Researcher: The target is FK506-binding protein 1: MSEELPQIEIVQEGDNTTFAKPGDTVTIHYDGKLTNGKEFDSSRKRGKPFTCTVGVGQVIKGWDISLTNNYGKGGANLPKISKGTKAILTIPPNLAYGPRGIPPIIGPNETLVFEVELLGVNGQ

The starting nanobody, numbered sequentially like the target, is: DVQLVESGGGLVQPGGSLRLSCAASGRTFSLGDMGWFRQAPGKEREFIGAIIWSSGFAYYALSEYGRFTISRDNSKNTLYLQMNSLRPEDTAVYYCAATKHILSDDPKTFAYWGQGTLVTVSS

This is the structural model for those sequences.
Amino acid sequence: MSEELPQIEIVQEGDNTTFAKPGDTVTIHYDGKLTNGKEFDSSRKRGKPFTCTVGVGQVIKGWDISLTNNYGKGGANLPKISKGTKAILTIPPNLAYGPRGIPPIIGPNETLVFEVELLGVNGQ
Amino acid sequence: DVQLVESGGGLVQPGGSLRLSCAASGRTFSLGDMGWFRQAPGKEREFIGAIIWSSGFAYYALSEYGRFTISRDNSKNTLYLQMNSLRPEDTAVYYCAATKHILSDDPKTFAYWGQGTLVTVSS
């Protein structure tokens, strides 16, 4: 796996028509875990979906790349994520919090695993 | 809207301890992260740490990990910063802030800010 791109495993196909572009607002559910299975964050446990602007650095780079299909540029073995998609994102540290981490939740050089569901793009 | 009010600042001697409070109020309380920043004279605003409000898990700037503890009282909508082993270089205005971004240490992602409370560490 390249450290420059996240690994995306599609576990449920979306509508295959509604895709996010850089600058779009997305609504997602996510569950974030370390590679040892320890959950560190969950939108479901927070009690509502998470909304953010993608492709602009508001979230970790691995999310920006995954949700915008590498800013529209694609990549070898980089599946697109459409509205309704459920996917598992494996994000290497250089696309997350790198050598600094955010202790104690996320230590230095941690790979993160997110189960995500793309619920909407720009309110649709 | 979320309104944030810090309290608990003041003068403390080196090696001392101080606990800051941040009362949150407003129409809809965010389920995002809340945290602490500080700004010393002539310096940029510096991330101290934050807490995932729903779970109570705190995270910190690497440099501050160990001396400072962030906690919250969900029933009182209050965020706390416990500071131990204070040093003169901890002198700063301390700000409470809130964001809907996850696990962020970037002040540009925090949308709500308190007015600040001054902490002076001096003999």

Modeller: Every structure and binding effect described here is a computed prediction, not a measurement.

Researcher: What happens with S54D and Y59L in the binder's CDR2, together with D105Q in CDR3?

Modeller: The variant is a poorer predicted binder, so the start remains the working design. Originally, S54 rests against target R46, Y59 covers target loop residues I102 and I105, and D105 forms a salt bridge with target R100. The variant has no reliable pose. Losing an aromatic ring and a charge pair could both hurt, but the mutations cannot be judged separately.

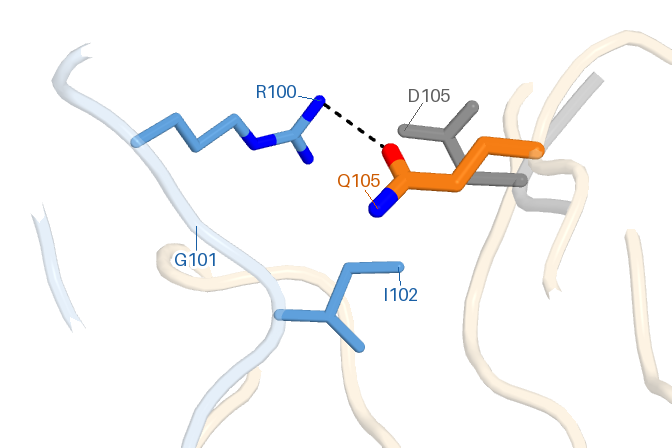
Binder mutation D105Q, with the old side chain gray, the new one orange, and target R100, G101 and I102 blue. Each close-up shows one of several predicted models, with close polar atoms joined by dashes; the text goes by what most predictions agree on, which may be fewer bonds.

Researcher: What about I102Y in the binder's CDR3?

Modeller: The calculation disfavors it, and isoleucine stays. That side chain sits among the target aromatics Y30, F50 and W63. Tyrosine is larger and adds a hydroxyl, which this binder may not accommodate, though the complex is too uncertain to show where the ring goes.

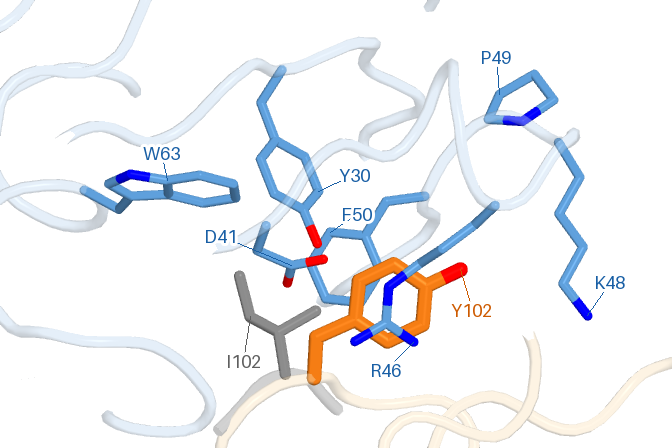
Binder mutation I102Y, shown with target Y30, R46, F50 and W63.

Researcher: And S54E in CDR2?

Modeller: It is inferior by the score and is dropped. The serine lies against R46, on a target helix. Glutamate might seem a natural partner for that arginine, but no dependable pose emerges to support such a pairing. One possibility is that another acid disturbs the existing salt bridge between target R46 and binder D33.

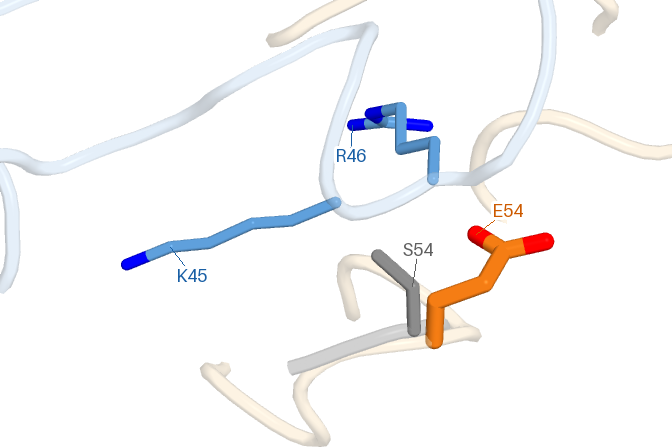
Binder mutation S54E beside target K45 and R46.

Researcher: How does the CDR3 charge reversal K100E fare?

Modeller: The modelled interface improves, and this becomes the working design. Lysine and glutamate both only graze target F50, while binder L103 gains a contact with target D41. Target K48 is nearby, so removing a positive charge may relieve repulsion, although the direct contacts do not establish that.

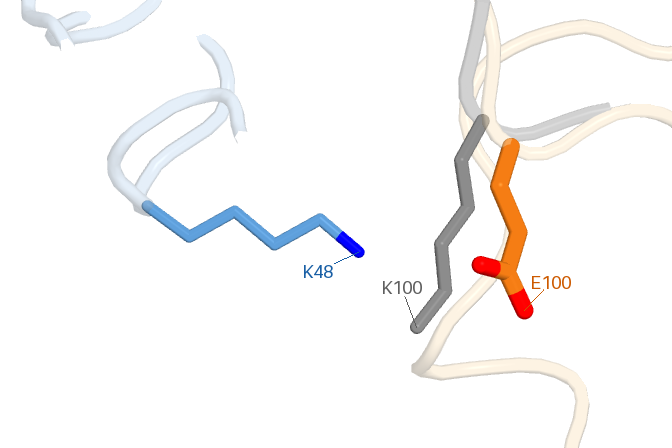
Binder mutation K100E near target K48.

Researcher: With E100 in place, what does binder I102T do?

Modeller: It gives a poorer predicted binder and is not kept. Isoleucine here contacts target Y30, R46 and F50. Threonine keeps the Y30 contact and hydrogen-bonds to target D41 and R46, but loses F50. Binder I52 also comes away from target R46, and binder L103 from target D41. The new polar bonds apparently do not repay the lost packing.

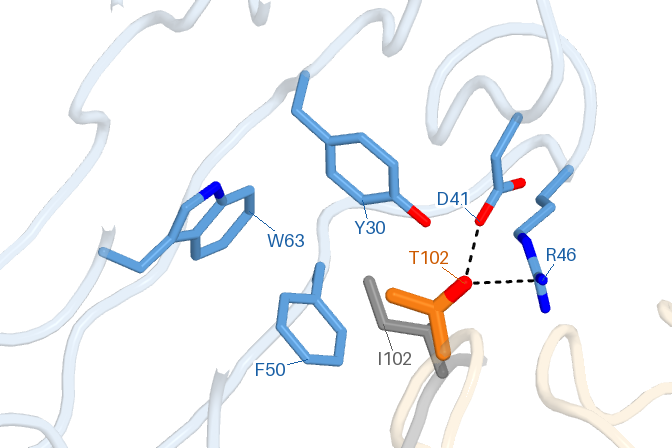
Binder mutation I102T among target Y30, D41, R46 and F50.

Researcher: What about L103H at the neighboring position?

Modeller: The calculation strongly disfavors it, so leucine stays. L103 nestles against target F40, D41 and I102, and its backbone hydrogen-bonds to target Y97. The histidine variant cannot be placed with confidence. A polar ring is probably a poor substitute for leucine on this largely hydrophobic patch.

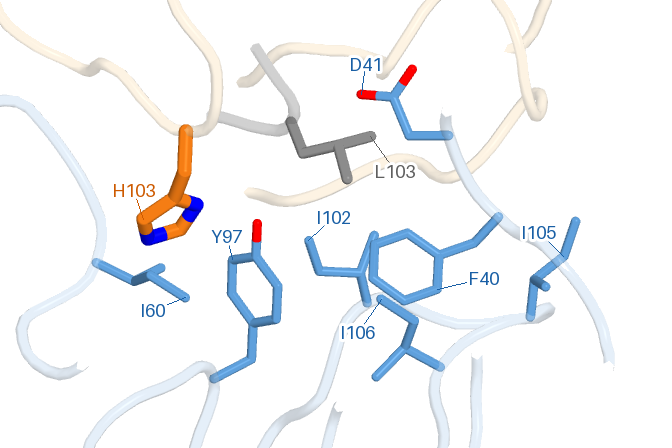
Binder mutation L103H with target F40, D41, Y97 and I102.

Researcher: And D33T in CDR1?

Modeller: It is far inferior by the score and is set aside. D33 makes the salt bridge with target R46, which neutral threonine cannot reproduce. With no trustworthy pose for the variant, it remains an inference that this charge pair anchors the binder.

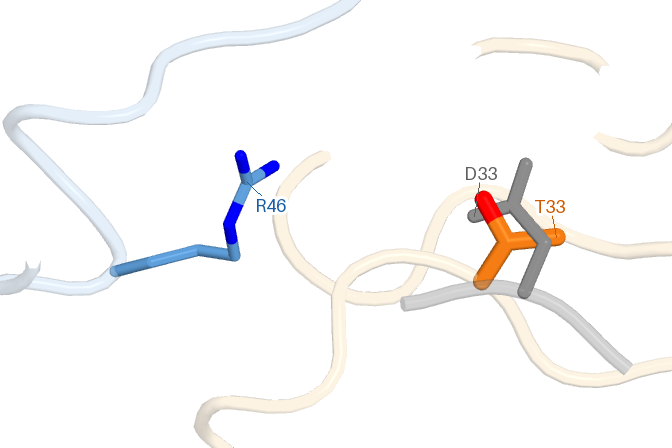
Binder mutation D33T beside target R46.

Researcher: How does binder I102Y behave now that the working design carries E100?

Modeller: It is a far poorer predicted binder, and the working design is unchanged. The isoleucine's contacts with target Y30, R46 and F50 give way to another uncertain complex. Evidently K100E is not enough to make tyrosine acceptable here.

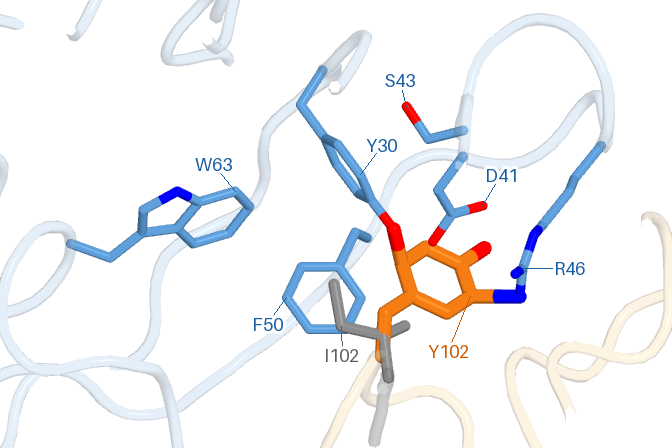
Binder mutation I102Y with target Y30, S43, R46 and F50.

Researcher: What if I102Y comes with L31A in CDR1 and F57S in CDR2?

Modeller: The calculation favors this variant, and all three mutations enter the working design. Y102 retains the isoleucine's contacts with target Y30, R46 and F50, adds target S43, and hydrogen-bonds to the backbone of target K48. Where L31 only brushes that lysine, A31 packs against it and makes a backbone hydrogen bond to target R46, while binder S30 loses its backbone bond to target K48. Position 57 has just a glancing contact with target I105 either way.

Since tyrosine alone is disfavored, its surroundings seem to matter. The smaller alanine may let CDR1 settle so that the ring fits, but its contribution cannot be separated from that of F57S.

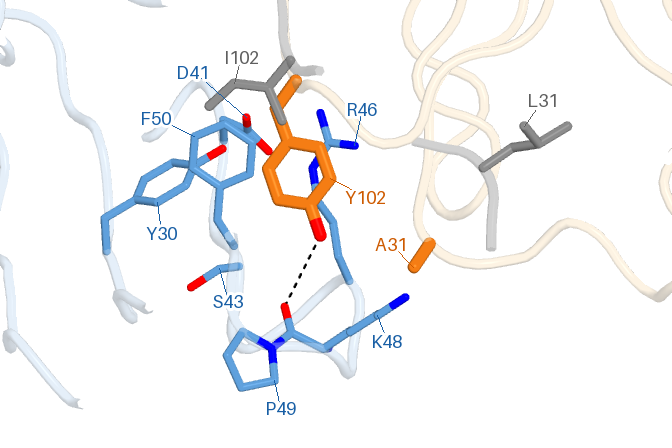
Binder mutations I102Y and L31A with target Y30, S43, R46, K48 and F50.

Researcher: What does E100L do in CDR3?

Modeller: It is about level by the score, so E100 stays. Leucine, like glutamate, hardly reaches target F50, and binder H101 loses its contact with that ring. A neutral residue doing about as well suggests that the earlier gain comes more from removing lysine than from adding an acid.

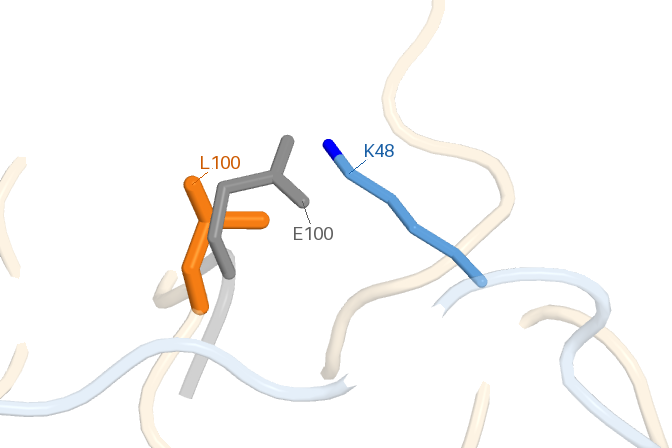
Binder mutation E100L near target K48.

Researcher: And S54I in CDR2?

Modeller: Predicted binding is essentially unchanged, and serine is retained. In this working design S54 only skims target R46, whereas isoleucine packs against it. There seems to be room for a larger neutral side chain, but the extra contact brings no clear benefit.

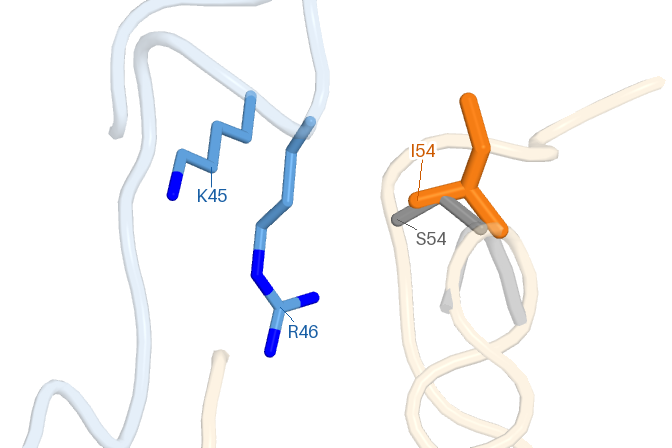
Binder mutation S54I beside target K45 and R46.

Researcher: How about D33S in CDR1?

Modeller: The modelled interface deteriorates sharply, so aspartate stays. The salt bridge to target R46 disappears, serine finds no stable partner, and the binder shifts on the target. Together with D33T, this suggests that a small polar side chain is insufficient and that the negative charge matters.

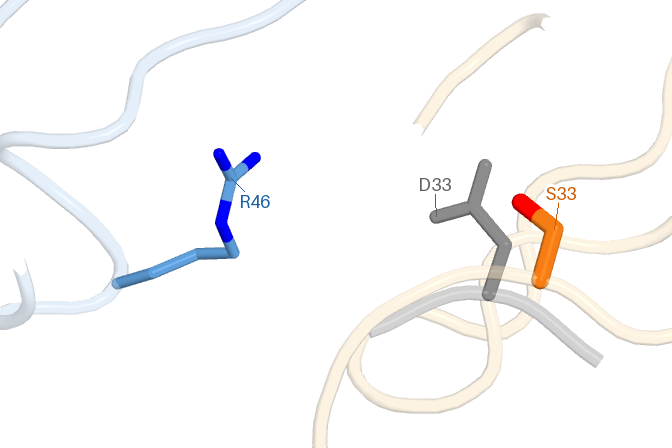
Binder mutation D33S beside target R46.

Researcher: What happens with A58V in CDR2?

Modeller: The calculation has no real preference, and alanine is kept. Both residues lie at the fringe of target P104 and I105, so the added bulk probably has little to grip. Binder H101 loses its contact with target F50, again without an evident cost.

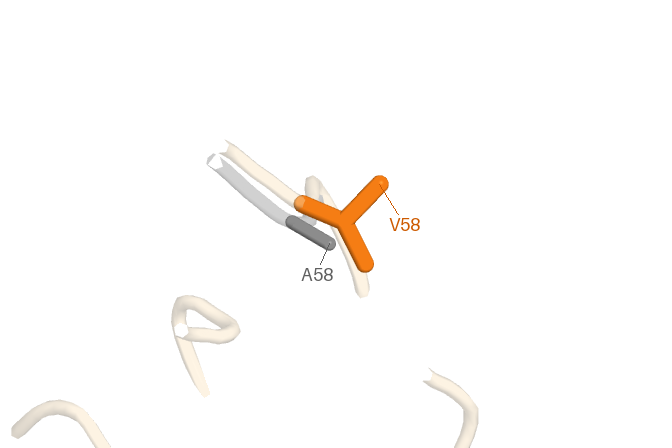
Binder mutation A58V, with no target residue close enough to be drawn.

Researcher: And L103Y in CDR3?

Modeller: It is a much poorer predicted binder and is dropped. Tyrosine preserves the contacts with target F40, D41 and I102 and the backbone bond to target Y97. It also reaches target I105 and hydrogen-bonds to the backbone of target F40. Elsewhere, binder H101 gains a bond to the backbone of target Q58, and framework L62 loses contact with target R100. These contacts do not explain so large a drop. As with histidine, fitting a polar ring here may be costly.

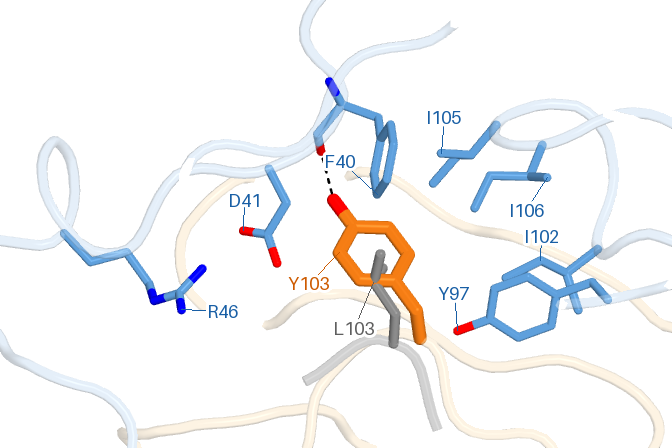
Binder mutation L103Y with target F40, D41, Y97, I102 and I105.

Researcher: What about S57M and Y59I in CDR2, combined with Y102L in CDR3?

Modeller: The combination is heavily disfavored by the calculation, and none of it carries forward. S57 has little contact to lose, but Y59 lies on target I102 and I105, and Y102 supplies both packing around target Y30 and F50 and the bond to the target K48 backbone. Removing both rings is a plausible cause, although there is no credible pose and no single mutation can be blamed.

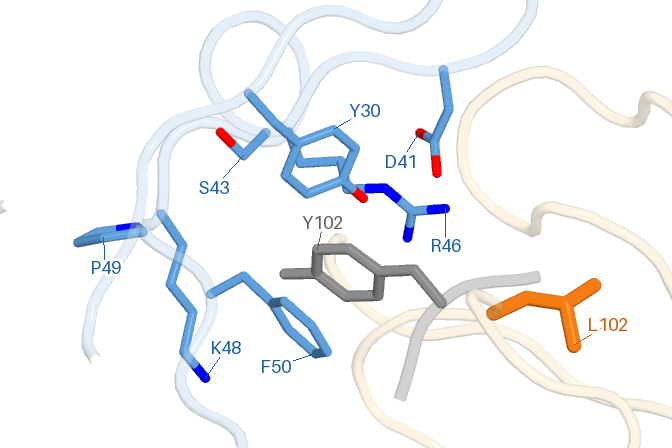
Binder mutation Y102L among target Y30, S43, R46, K48 and F50.

Researcher: How does A31D in CDR1 fare with E100K and L103F in CDR3?

Modeller: The modelled interface deteriorates, so the working design stands. D31 forms a salt bridge with target K48, replacing alanine's packing there and its backbone bond to target R46. K100 still scarcely meets target F50 but restores the positive charge. F103 keeps leucine's contacts and adds target I105. The lysine's return fits the earlier preference at position 100, though the other mutations may contribute.

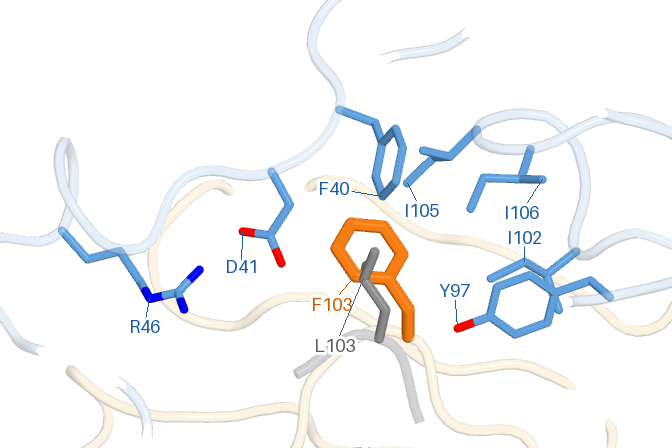
Binder mutation L103F with target F40, D41, Y97, I102 and I105.

Researcher: What does Y102W do in CDR3?

Modeller: It is superior by the score and becomes the working design. Tryptophan keeps target Y30 and F50 and reaches target I60, W63, Y97 and F114, giving up tyrosine's contacts with target S43, R46 and K48. The broad indole ring probably fills this aromatic pocket more completely.

Around it, binder A31 gains packing against target R46, and binder H101 bonds to the backbone of target Q58. The improvement comes even though binder L103 loses target D41 and I102, and binder R27 approaches the like-charged target K48.

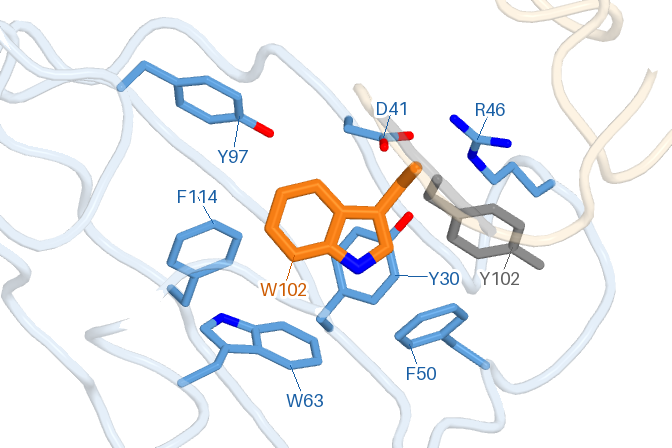
Binder mutation Y102W among target Y30, F50, W63, Y97 and F114.

Researcher: Which design ranks highest overall?

Modeller: The one carrying L31A, F57S, K100E and I102W relative to the start. It is a far better predicted binder than the starting nanobody, and its interface is modelled with confidence. Its sequence is: DVQLVESGGGLVQPGGSLRLSCAASGRTFSAGDMGWFRQAPGKEREFIGAIIWSSGSAYYALSEYGRFTISRDNSKNTLYLQMNSLRPEDTAVYYCAATEHWLSDDPKTFAYWGQGTLVTVSS

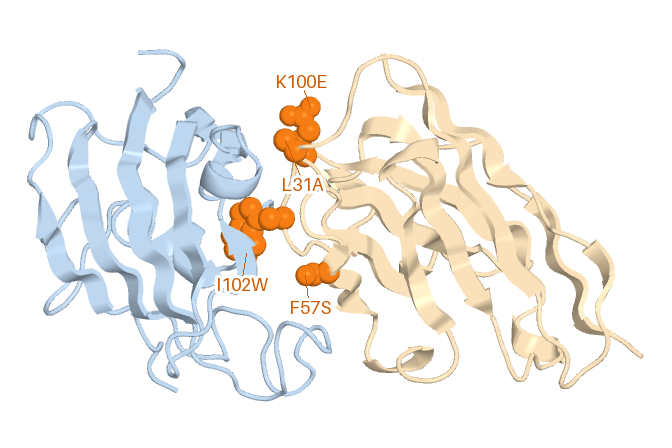
The whole final complex, with the target pale blue, the binder pale orange, and side chains that differ from the start as orange spheres.

Researcher: So what does this target want from a binder?

Modeller: The predictions favor a large aromatic at binder position 102, preferably tryptophan, in the pocket lined by target Y30, F50, W63 and F114. That preference is seen only alongside A31 and S57. They also favor aspartate at binder 33 to pair with target R46, and leucine at binder 103, which ends up against target F40, I105 and I106 with its backbone bonded to target Y97.

Nearby, the small binder A31 fits against target R46 and K48. Binder 100 does better acidic or neutral than as lysine, and in the final design its glutamate pairs with target K48. Binder Y59 and the framework residues Y60 and Y65 cover the target loop from I102 to I105, though none is varied alone.

The calculations argue against removing the charge at binder 33, placing histidine or tyrosine at 103, using threonine at 102, or putting glutamate at 54. Extra hydrophobic bulk at 54 or 58 makes little difference, and added contacts or hydrogen bonds do not by themselves make a better predicted binder.